# Reading the interface of a minibinder for a Xanthobacter solute-binding protein

The target was a solute-binding protein family 5 domain-containing protein from Xanthobacter autotrophicus, possibly a single domain of it: MVQFEAHHQRLSREAPASSQGRVSEAKASGFAERAVEGVRVLTLRRDVTWTDGVQTAAIDALLIGPDASFSVVSDADDPADAQADFAQFLPRLIDLVLQTR

The starting binder had 94 residues: GYAIVIPYESEEERKKLLERAEKLAEKLRELGYEAEVYEVPEIGFIIIEIKDLPDEYDYEINEKLKKLAKEEFAPVYKGKRPPNPFIVSVRKNV

Co-folded model of the target and the binder:
Amino acid sequence: MVQFEAHHQRLSREAPASSQGRVSEAKASGFAERAVEGVRVLTLRRDVTWTDGVQTAAIDALLIGPDASFSVVSDADDPADAQADFAQFLPRLIDLVLQTR
Amino acid sequence: GYAIVIPYESEEERKKLLERAEKLAEKLRELGYEAEVYEVPEIGFIIIEIKDLPDEYDYEINEKLKKLAKEEFAPVYKGKRPPNPFIVSVRKNV
């Protein structure tokens, strides 16, 4: 949890520079961890303000399985859609992690 | 490595998404990437694997792949809200 949170706080602080000025602000919040079928699921919500005034939200996730870890992004214009997509397909993503050797 | 993971819910979606996934993989190869398409039918995913990208999350890579994927797959949904393709970076635990 601590490394995941610190990593994404740094990515959020650096987003304006790393996007070559396309992102004006990014914020990571709502850090959580749970276990699903022996896979550790670490999540956060990332809110981005773009320089054209558009605001977007994503779910950033790290799925830690026995043989592989997936860094997964669920992104949509509407935060509710990003969360719904992630929740809908998380069981399938877990299955994919478990069969990745 | 990276993967673009595209869920499907029907055989009709599978056929259309697979066709588009092959086109995107060819575009990625033209850009110099080692892209390969395969399916995991027991889960219901089409996967574009890109082996020659780093095993770690990179914001710029993620945004580039997301944009390319959204542009390629938009015609499949014909005005419906598409499921967003998941951009996944994979790190093997060895």
């Amino acid at each position: 949890m601590v490394q995941f949170e610190a990593h994404h706080q740094r990515l959020s602080r650096e987003a304006p520079a790393s996007s070559q000025g396309r992102v004006s602000e990014a914020k990571a919040s709502g850090f959580a961890e749970r276990a699903v079928e022996g896979v550790r699921v670490l999540t956060l919500r990332r809110d981005v303000t773009w320089t054209d005034g558009v605001q977007t939200a994503a779910i950033d996730a790290l799925l830690i399985g026995p043989d592989a870890s997936f860094s997964v992004v669920s992104d949509a214009d509407d935060p509710a859609d990003a969360q719904a997509d992630f929740a809908q397909f998380l069981p399938r993503l877990i299955d994919l992690v478990l069969q990745t050797r | 490595g990276y993967a673009i993971v595209i869920p499907y819910e029907s055989e009709e979606e599978r056929k259309k998404l697979l066709e588009r996934a092959e086109k995107l993989a060819e575009k990625l190869r033209e850009l110099g990437y080692e892209a390969e398409v395969y399916e995991v039918p027991e889960i219901g995913f089409i996967i574009i694997e890109i082996k020659d990208l780093p095993d770690e999350y990179d914001y710029e890579i993620n945004e580039k792949l997301k944009k390319l994927a959204k542009e390629e797959f938009a015609p499949v949904y014909k005005g419906k809200r598409p499921p967003n393709p998941f951009i996944v970076s994979v790190r093997k635990n060895v």

The binder's fourth strand paired with the target strand around S69 to V73, while its first and third strands faced the target helix bearing F89, R92 and L96. Below, residues belong to the binder unless assigned to the target. All structures and outcomes came from computational prediction, so real binding may differ.

## 1. Y59P + E60I + R81F + K92E

Y59 lay against target V23 and K92 against target R101. E60 formed a salt bridge with target R22, as R81 did with target D81 and D85.

This variant was predicted to recognize the target about as well as the starting binder, which remained the working design. The salt bridges vanished and the new residues made little contact, so the contacts did not explain the tie.

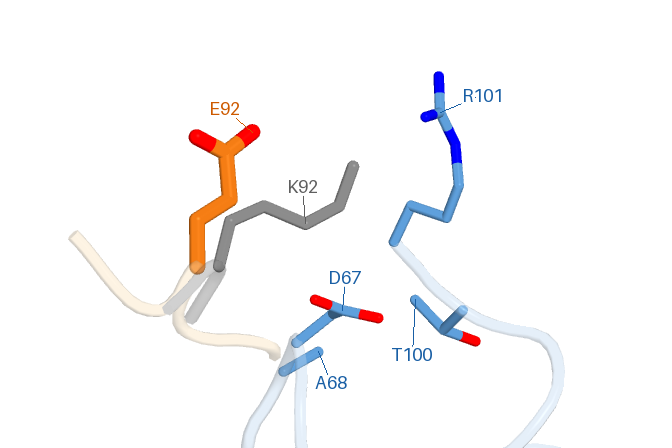
K92E near target D67 and R101, with the old side chain gray, the new one orange and target residues blue. Each close-up shows one of several predicted models, with close polar atoms joined by dashes; only those that persist from model to model count as bonds in the text.

## 2. P83I + V94Q

Loop residue P83 rested on target F89, while V94 had no lasting partner.

Predicted binding improved, and this became the working design. I83 still met target F89, and Q94 stayed free. Isoleucine may have covered the aromatic ring better, though neither substitution was tested alone.

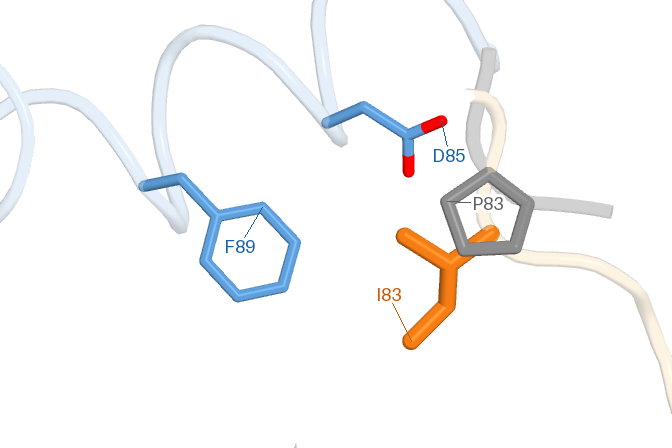
P83I beside target D85 and F89.

## 3. E9L + N93H

E9 touched target F89, hydrogen-bonded to target Q88 and paired with target R92. N93, just past strand 4, bonded to the target backbone at P66 and D67.

The pair was modelled as affinity-enhancing and was carried forward. L9 kept only target F89, a suitably nonpolar partner. H93 preserved the backbone bonds, reached target A68 and added hydrogen bonding to target S69. Either could have helped.

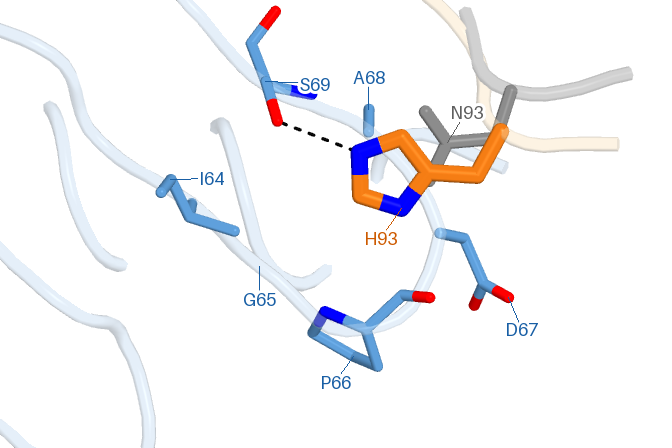
N93H beside target I64 through S69.

## 4. V5A + L9M + V88T + K92L

V5 contacted target L96, L9 target F89, V88 target F70 and V72, and K92 target R101.

These changes seemed to hurt predicted binding badly. The binder moved, and only M9 among the new residues held a firm contact. Smaller or more polar side chains at 5 and 88 plausibly weakened the hydrophobic center.

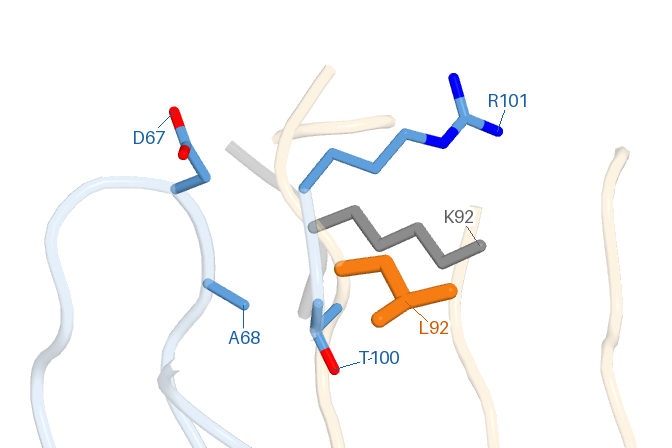
K92L near target D67, A68, T100 and R101.

## 5. I87T + R91I

Both positions joined in the strand pairing, I87 bonding backbone to backbone with target V73 and R91 with target S69.

The substitutions were expected to lower affinity relative to the working design. Both backbone links survived, leaving no evident cause among the contacts.

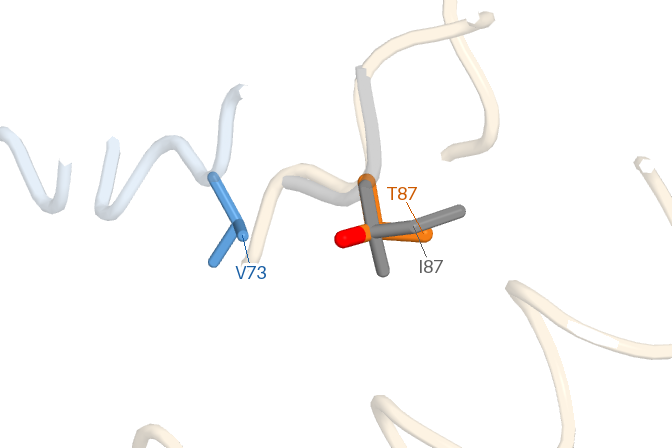
I87T opposite target V73.

## 6. S89L + H93K

S89 paired through its backbone with target S71, and H93 engaged target P66 through S69.

Computed binding stayed about level, and the working design was kept. L89 preserved the pairing, while K93 retained only the backbone link to target D67. Histidine's extra contacts were apparently dispensable in this combination.

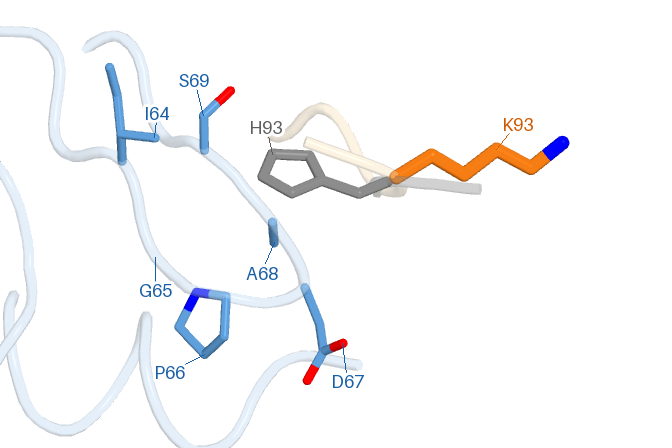
H93K beside target I64 through S69.

## 7. F45Y + I83V + R91G + H93E

F45, in strand 3, nestled against target R92, L93 and L96. I83 covered target F89, while R91 and H93 secured the far end of the strand pairing.

Predicted recognition was far poorer than in the working design. Y45 kept its partners and bonded to the backbone of target L93, but V83 left target F89, and G91 and E93 lost their backbone links. Flexible glycine and an acid near target D67 may have frayed the pairing.

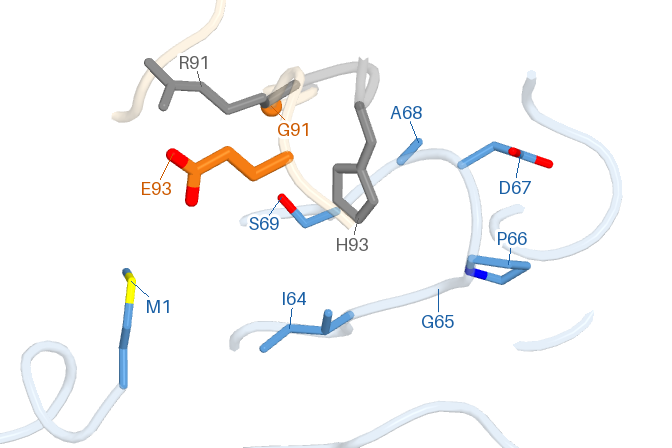
H93E + R91G with target M1 and I64 through S69.

## 8. I83M + R91W

I83 sat on target F89, and the R91 backbone paired with target S69.

Binding was predicted to fall. M83 and W91 kept those same contacts, so the reason was unclear. The large indole found no new partner.

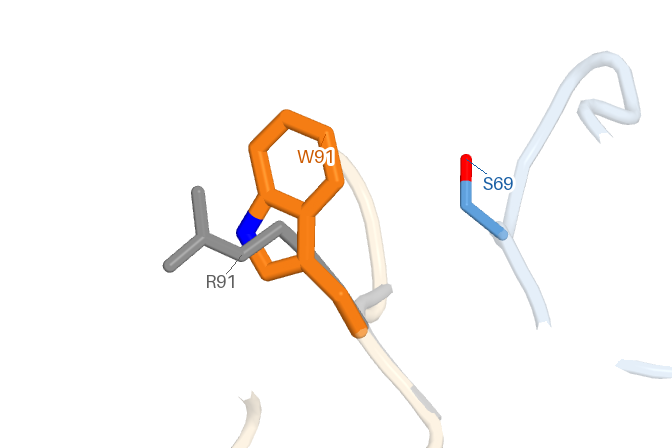
R91W opposite target S69.

## 9. I43N + P85F

Loop residue I43 spread across target R92, D95, L96 and Q99. P85 only grazed target V73.

The model marked this pair as affinity-reducing. N43 offered just a hydrogen bond to target Q99, F85 gained nothing, and the G44 backbone lost target R92. Giving up nonpolar cover on the helix was a likely cost.

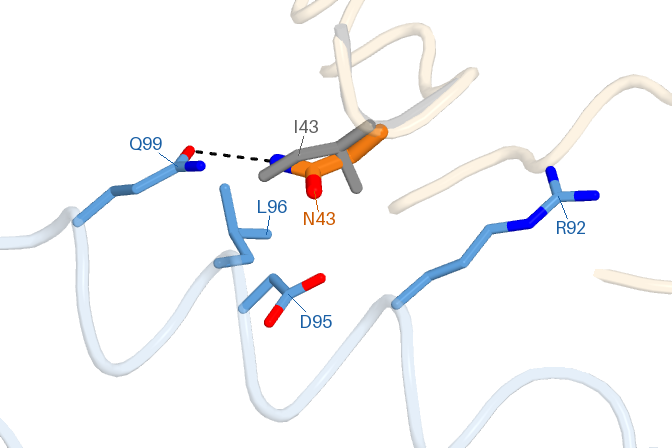
I43N facing target R92, D95, L96 and Q99.

## 10. P7R + K92E

P7, in strand 1, leaned on target F89, and K92 lay along target R101.

The changes appeared to do heavy damage to predicted binding. R7 kept target F89 and gained a salt bridge to target D85, but E92 detached, and V5, I43 and G44 lost contacts with the helix. K92E had been tolerated in candidate 1, which cast some suspicion on P7R, although the accompanying substitutions differed.

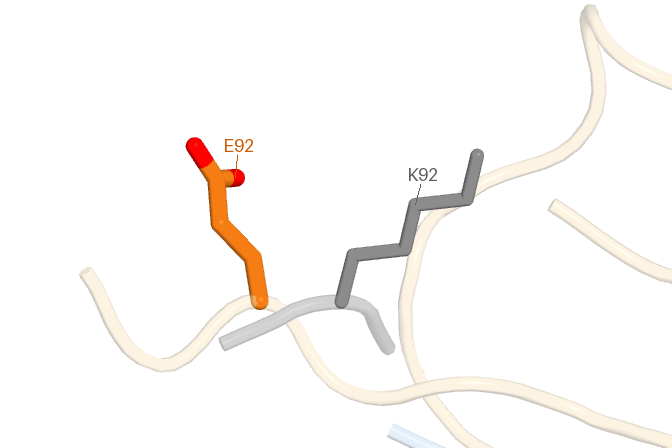
K92E, with the old binder overlaid on the new pose and no target residue near enough to draw.

## 11. Y57R + V88F

Loop residue Y57 touched target L11, and V88 sat against target F70 and V72.

Affinity was expected to drop. R57 hydrogen-bonded to target S71, and F88 reached further, to target L93 and L96, but V5 and N84 lost contacts. The larger ring may have crowded the center.

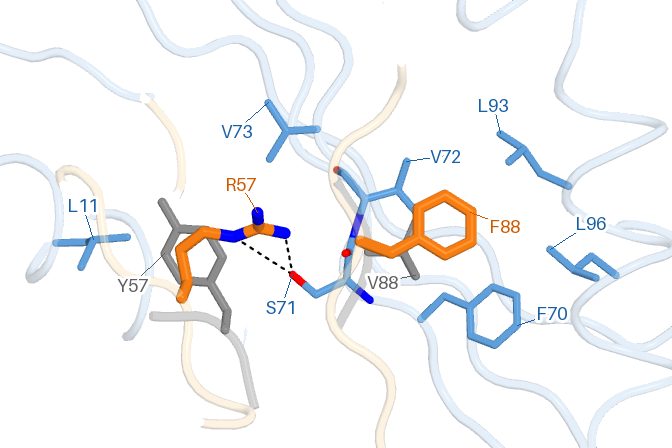
Y57R + V88F among target L11, F70 through V73, L93 and L96.

## 12. I43W + H93L

I43 covered the target helix from R92 to Q99, and H93 bonded to target P66, D67 and S69.

Against the working design, modelled binding deteriorated sharply. W43 still engaged the helix, but G44 lost its bond to target R92. L93 stayed at target D67 and A68 without histidine's other hydrogen bonds. Since K93 had shed those harmlessly, tryptophan's bulk or leucine's nonpolar character seemed a likelier cause.

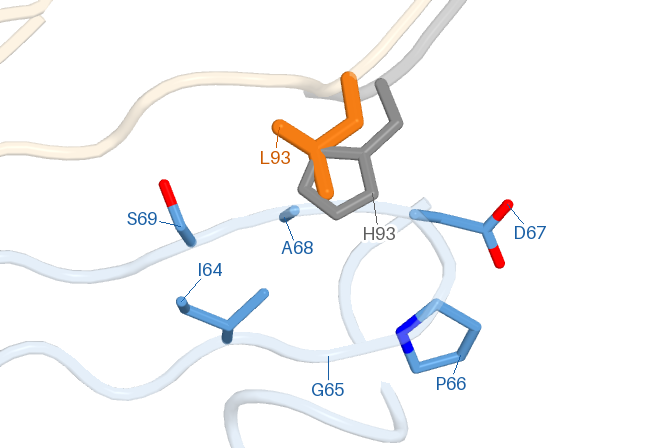
H93L beside target I64 through S69.

## 13. Y57F + N62V

Y57 contacted target L11, and N62, in helix 2, contacted target V73.

This variant was predicted to recognize the target better and became the working design. F57 settled against target H8, S71 and V73, V62 stayed on target V73, and Y59 picked up target H8, L11 and R46. A more hydrophobic surround probably suited the target's valine, though the credit could not be divided.

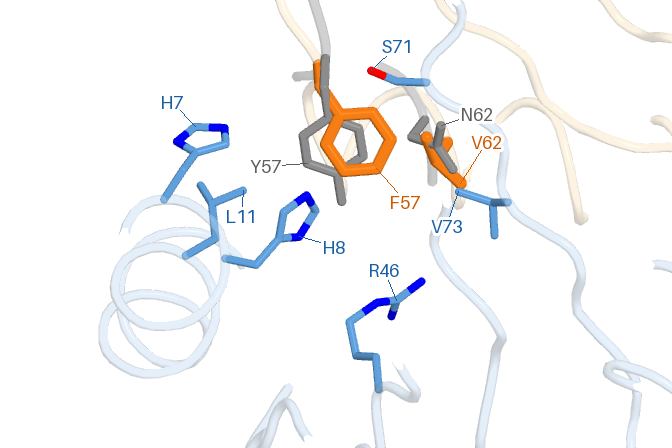
Y57F + N62V with target H7, H8, L11, R46, S71 and V73.

## 14. L9T + H93I

L9 lay on target F89, and H93 held target P66 through S69.

Predicted binding declined. T9 kept its partner, but I93 came away and the binder repositioned, taking I47 off target L96. Losing the backbone link at 93 may have let it slide.

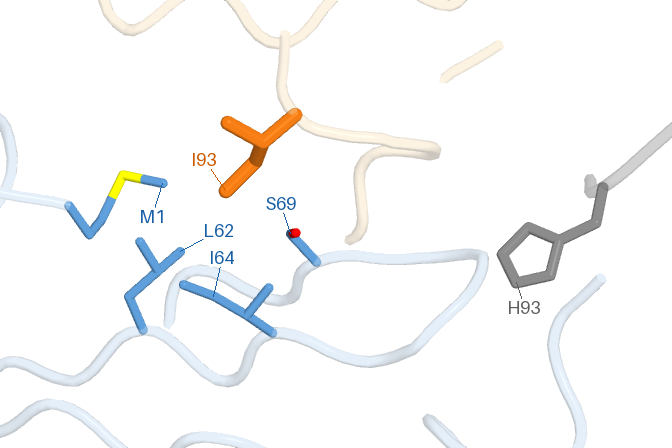
H93I with target M1, L62, I64 and S69, the old binder overlaid on the new pose.

## 15. E42D + R91H

Loop residue E42 brushed target Q99, and R91 paired with target S69.

The pair was computed to be roughly affinity-neutral and was not adopted. D42 hydrogen-bonded to target Q99, and H91 kept the pairing. Arginine was evidently not essential at 91, at least alongside D42.

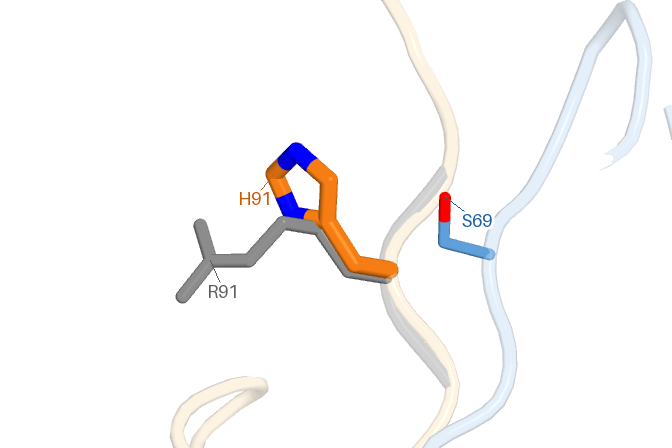
R91H opposite target S69.

## 16. P7N + I87A

P7 contacted target F89, and the I87 backbone bonded to target V73.

The changes seemed to do little to predicted binding, so the working design stood. N7 kept target F89, but the binder shifted and A87 traded its backbone link for contact with target F70 and V72. New contacts may have offset those lost.

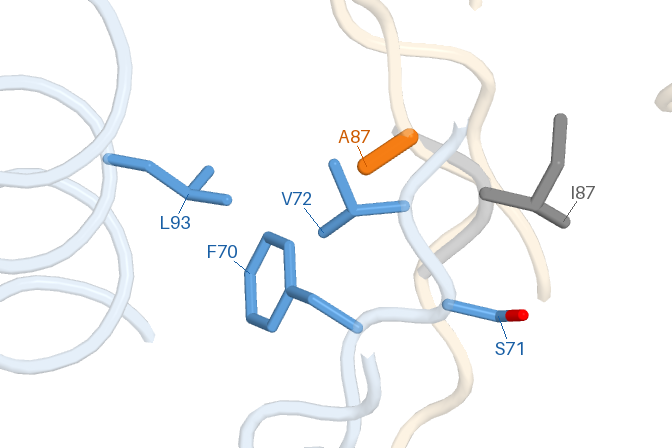
I87A near target F70, S71, V72 and L93, the old binder overlaid on the new pose.

## 17. E63Q + R91P

E63, in helix 2, touched target W50 and sat near the like charge of target D75. R91 paired with target S69.

These substitutions were expected to weaken binding. Q63 kept target W50 without the repulsion, but P91 merely rested against target S69 and F70. Proline has no backbone NH to donate, so broken pairing plausibly outweighed any relief.

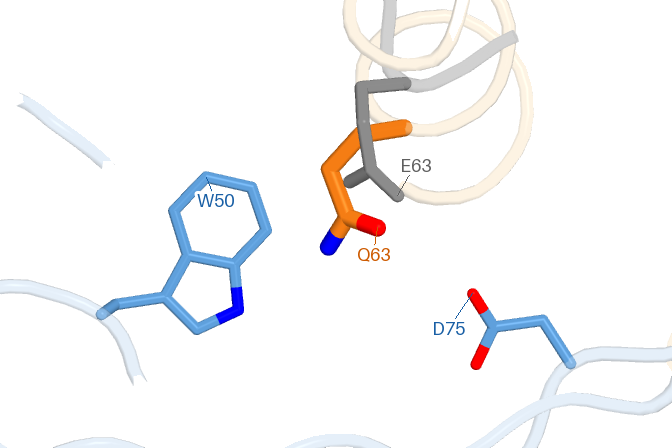
E63Q near target W50 and D75.

## 18. K16L + E30K + G44E + S89N

K16 and E30, in helix 1, had no regular target partners. G44 bonded through its backbone to target R92, and S89 paired with target S71.

Modelled binding improved, and all four were carried forward. E44 kept the backbone bond and added a salt bridge to target R92, N89 preserved the pairing, and L16 and K30 stayed off the interface. K70 also gained a salt bridge to target D75. Better charge matching was a plausible explanation, but no substitution was isolated.

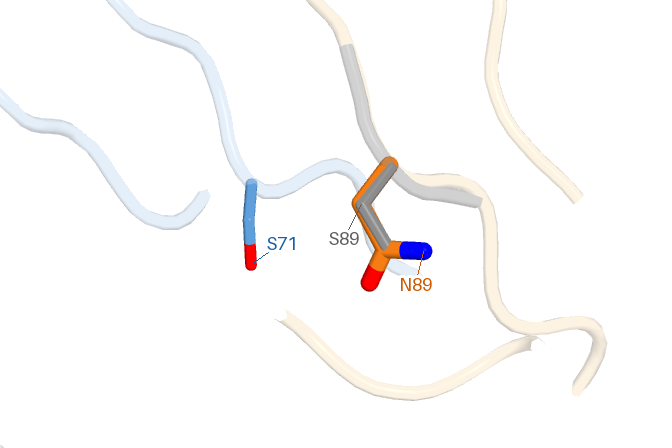
S89N opposite target S71.

## 19. F57V + E60D

F57 covered target S71 and V73, while E60 touched target S19 and paired with target R22.

Predicted recognition was poorer than in the working design. V57 scarcely reached target S71, and D60 kept the salt bridge but lost target S19. Both side chains may have been too short.

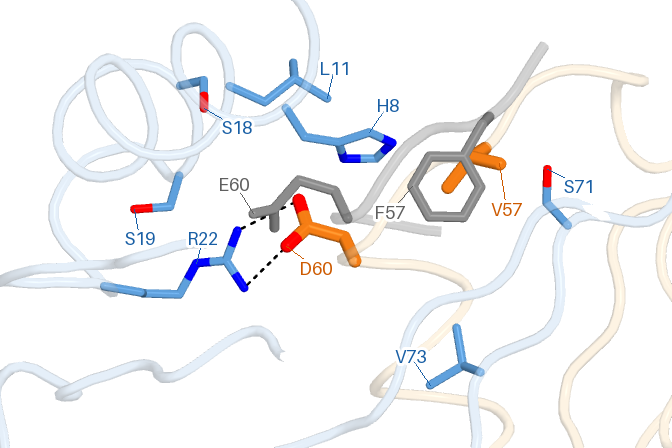
E60D + F57V with target H8, L11, S18, S19, R22, S71 and V73.

## What this target wants

Candidate 18 was the best design, with a confidently modelled interface and far better predicted binding than the start. It carried E9L + K16L + E30K + G44E + Y57F + N62V + P83I + S89N + N93H + V94Q.

Its sequence was: GYAIVIPYLSEEERKLLLERAEKLAEKLRKLGYEAEVYEVPEIEFIIIEIKDLPDEFDYEIVEKLKKLAKEEFAPVYKGKRPINPFIVNVRKHQ

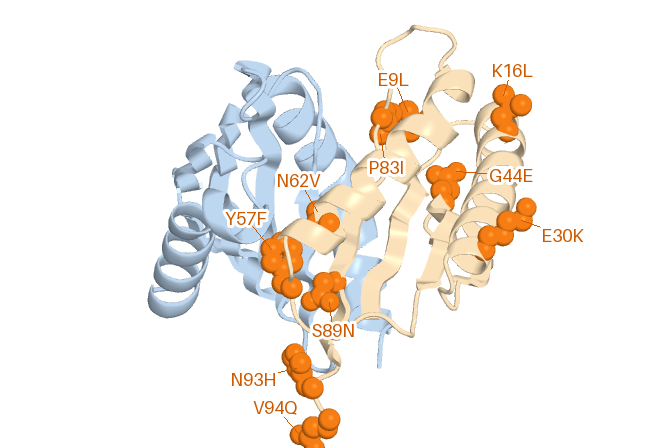
The final complex, with the target pale blue, the binder pale orange and side chains differing from the start as orange spheres.

The predictions favored intact backbone pairing from binder positions 87, 89, 91 and 93 to target V73, S71, S69 and D67. Position 89 accepted varied side chains, and 91 accepted arginine or histidine. Position 93 did well with histidine and tolerated lysine.

They also favored fitted hydrophobic cover: V5, I43, F45 and I47 on target L96; P7, L9 and I83 on target F89; F86, V88 and V90 over target F70 and V72; and F57 and V62 on target V73. Around the rim, the best design matched charges, with E44 and E60 facing target R92 and R22, and K66, K70 and R81 facing target aspartates.

The choices to avoid, each judged only in combination, were glycine, proline, isoleucine or tryptophan at 91, acidic or aliphatic residues at 93, arginine at 7 or 57, and departures from isoleucine at 43 or valine at 88. Added contacts often failed to improve predicted binding when existing ones were lost.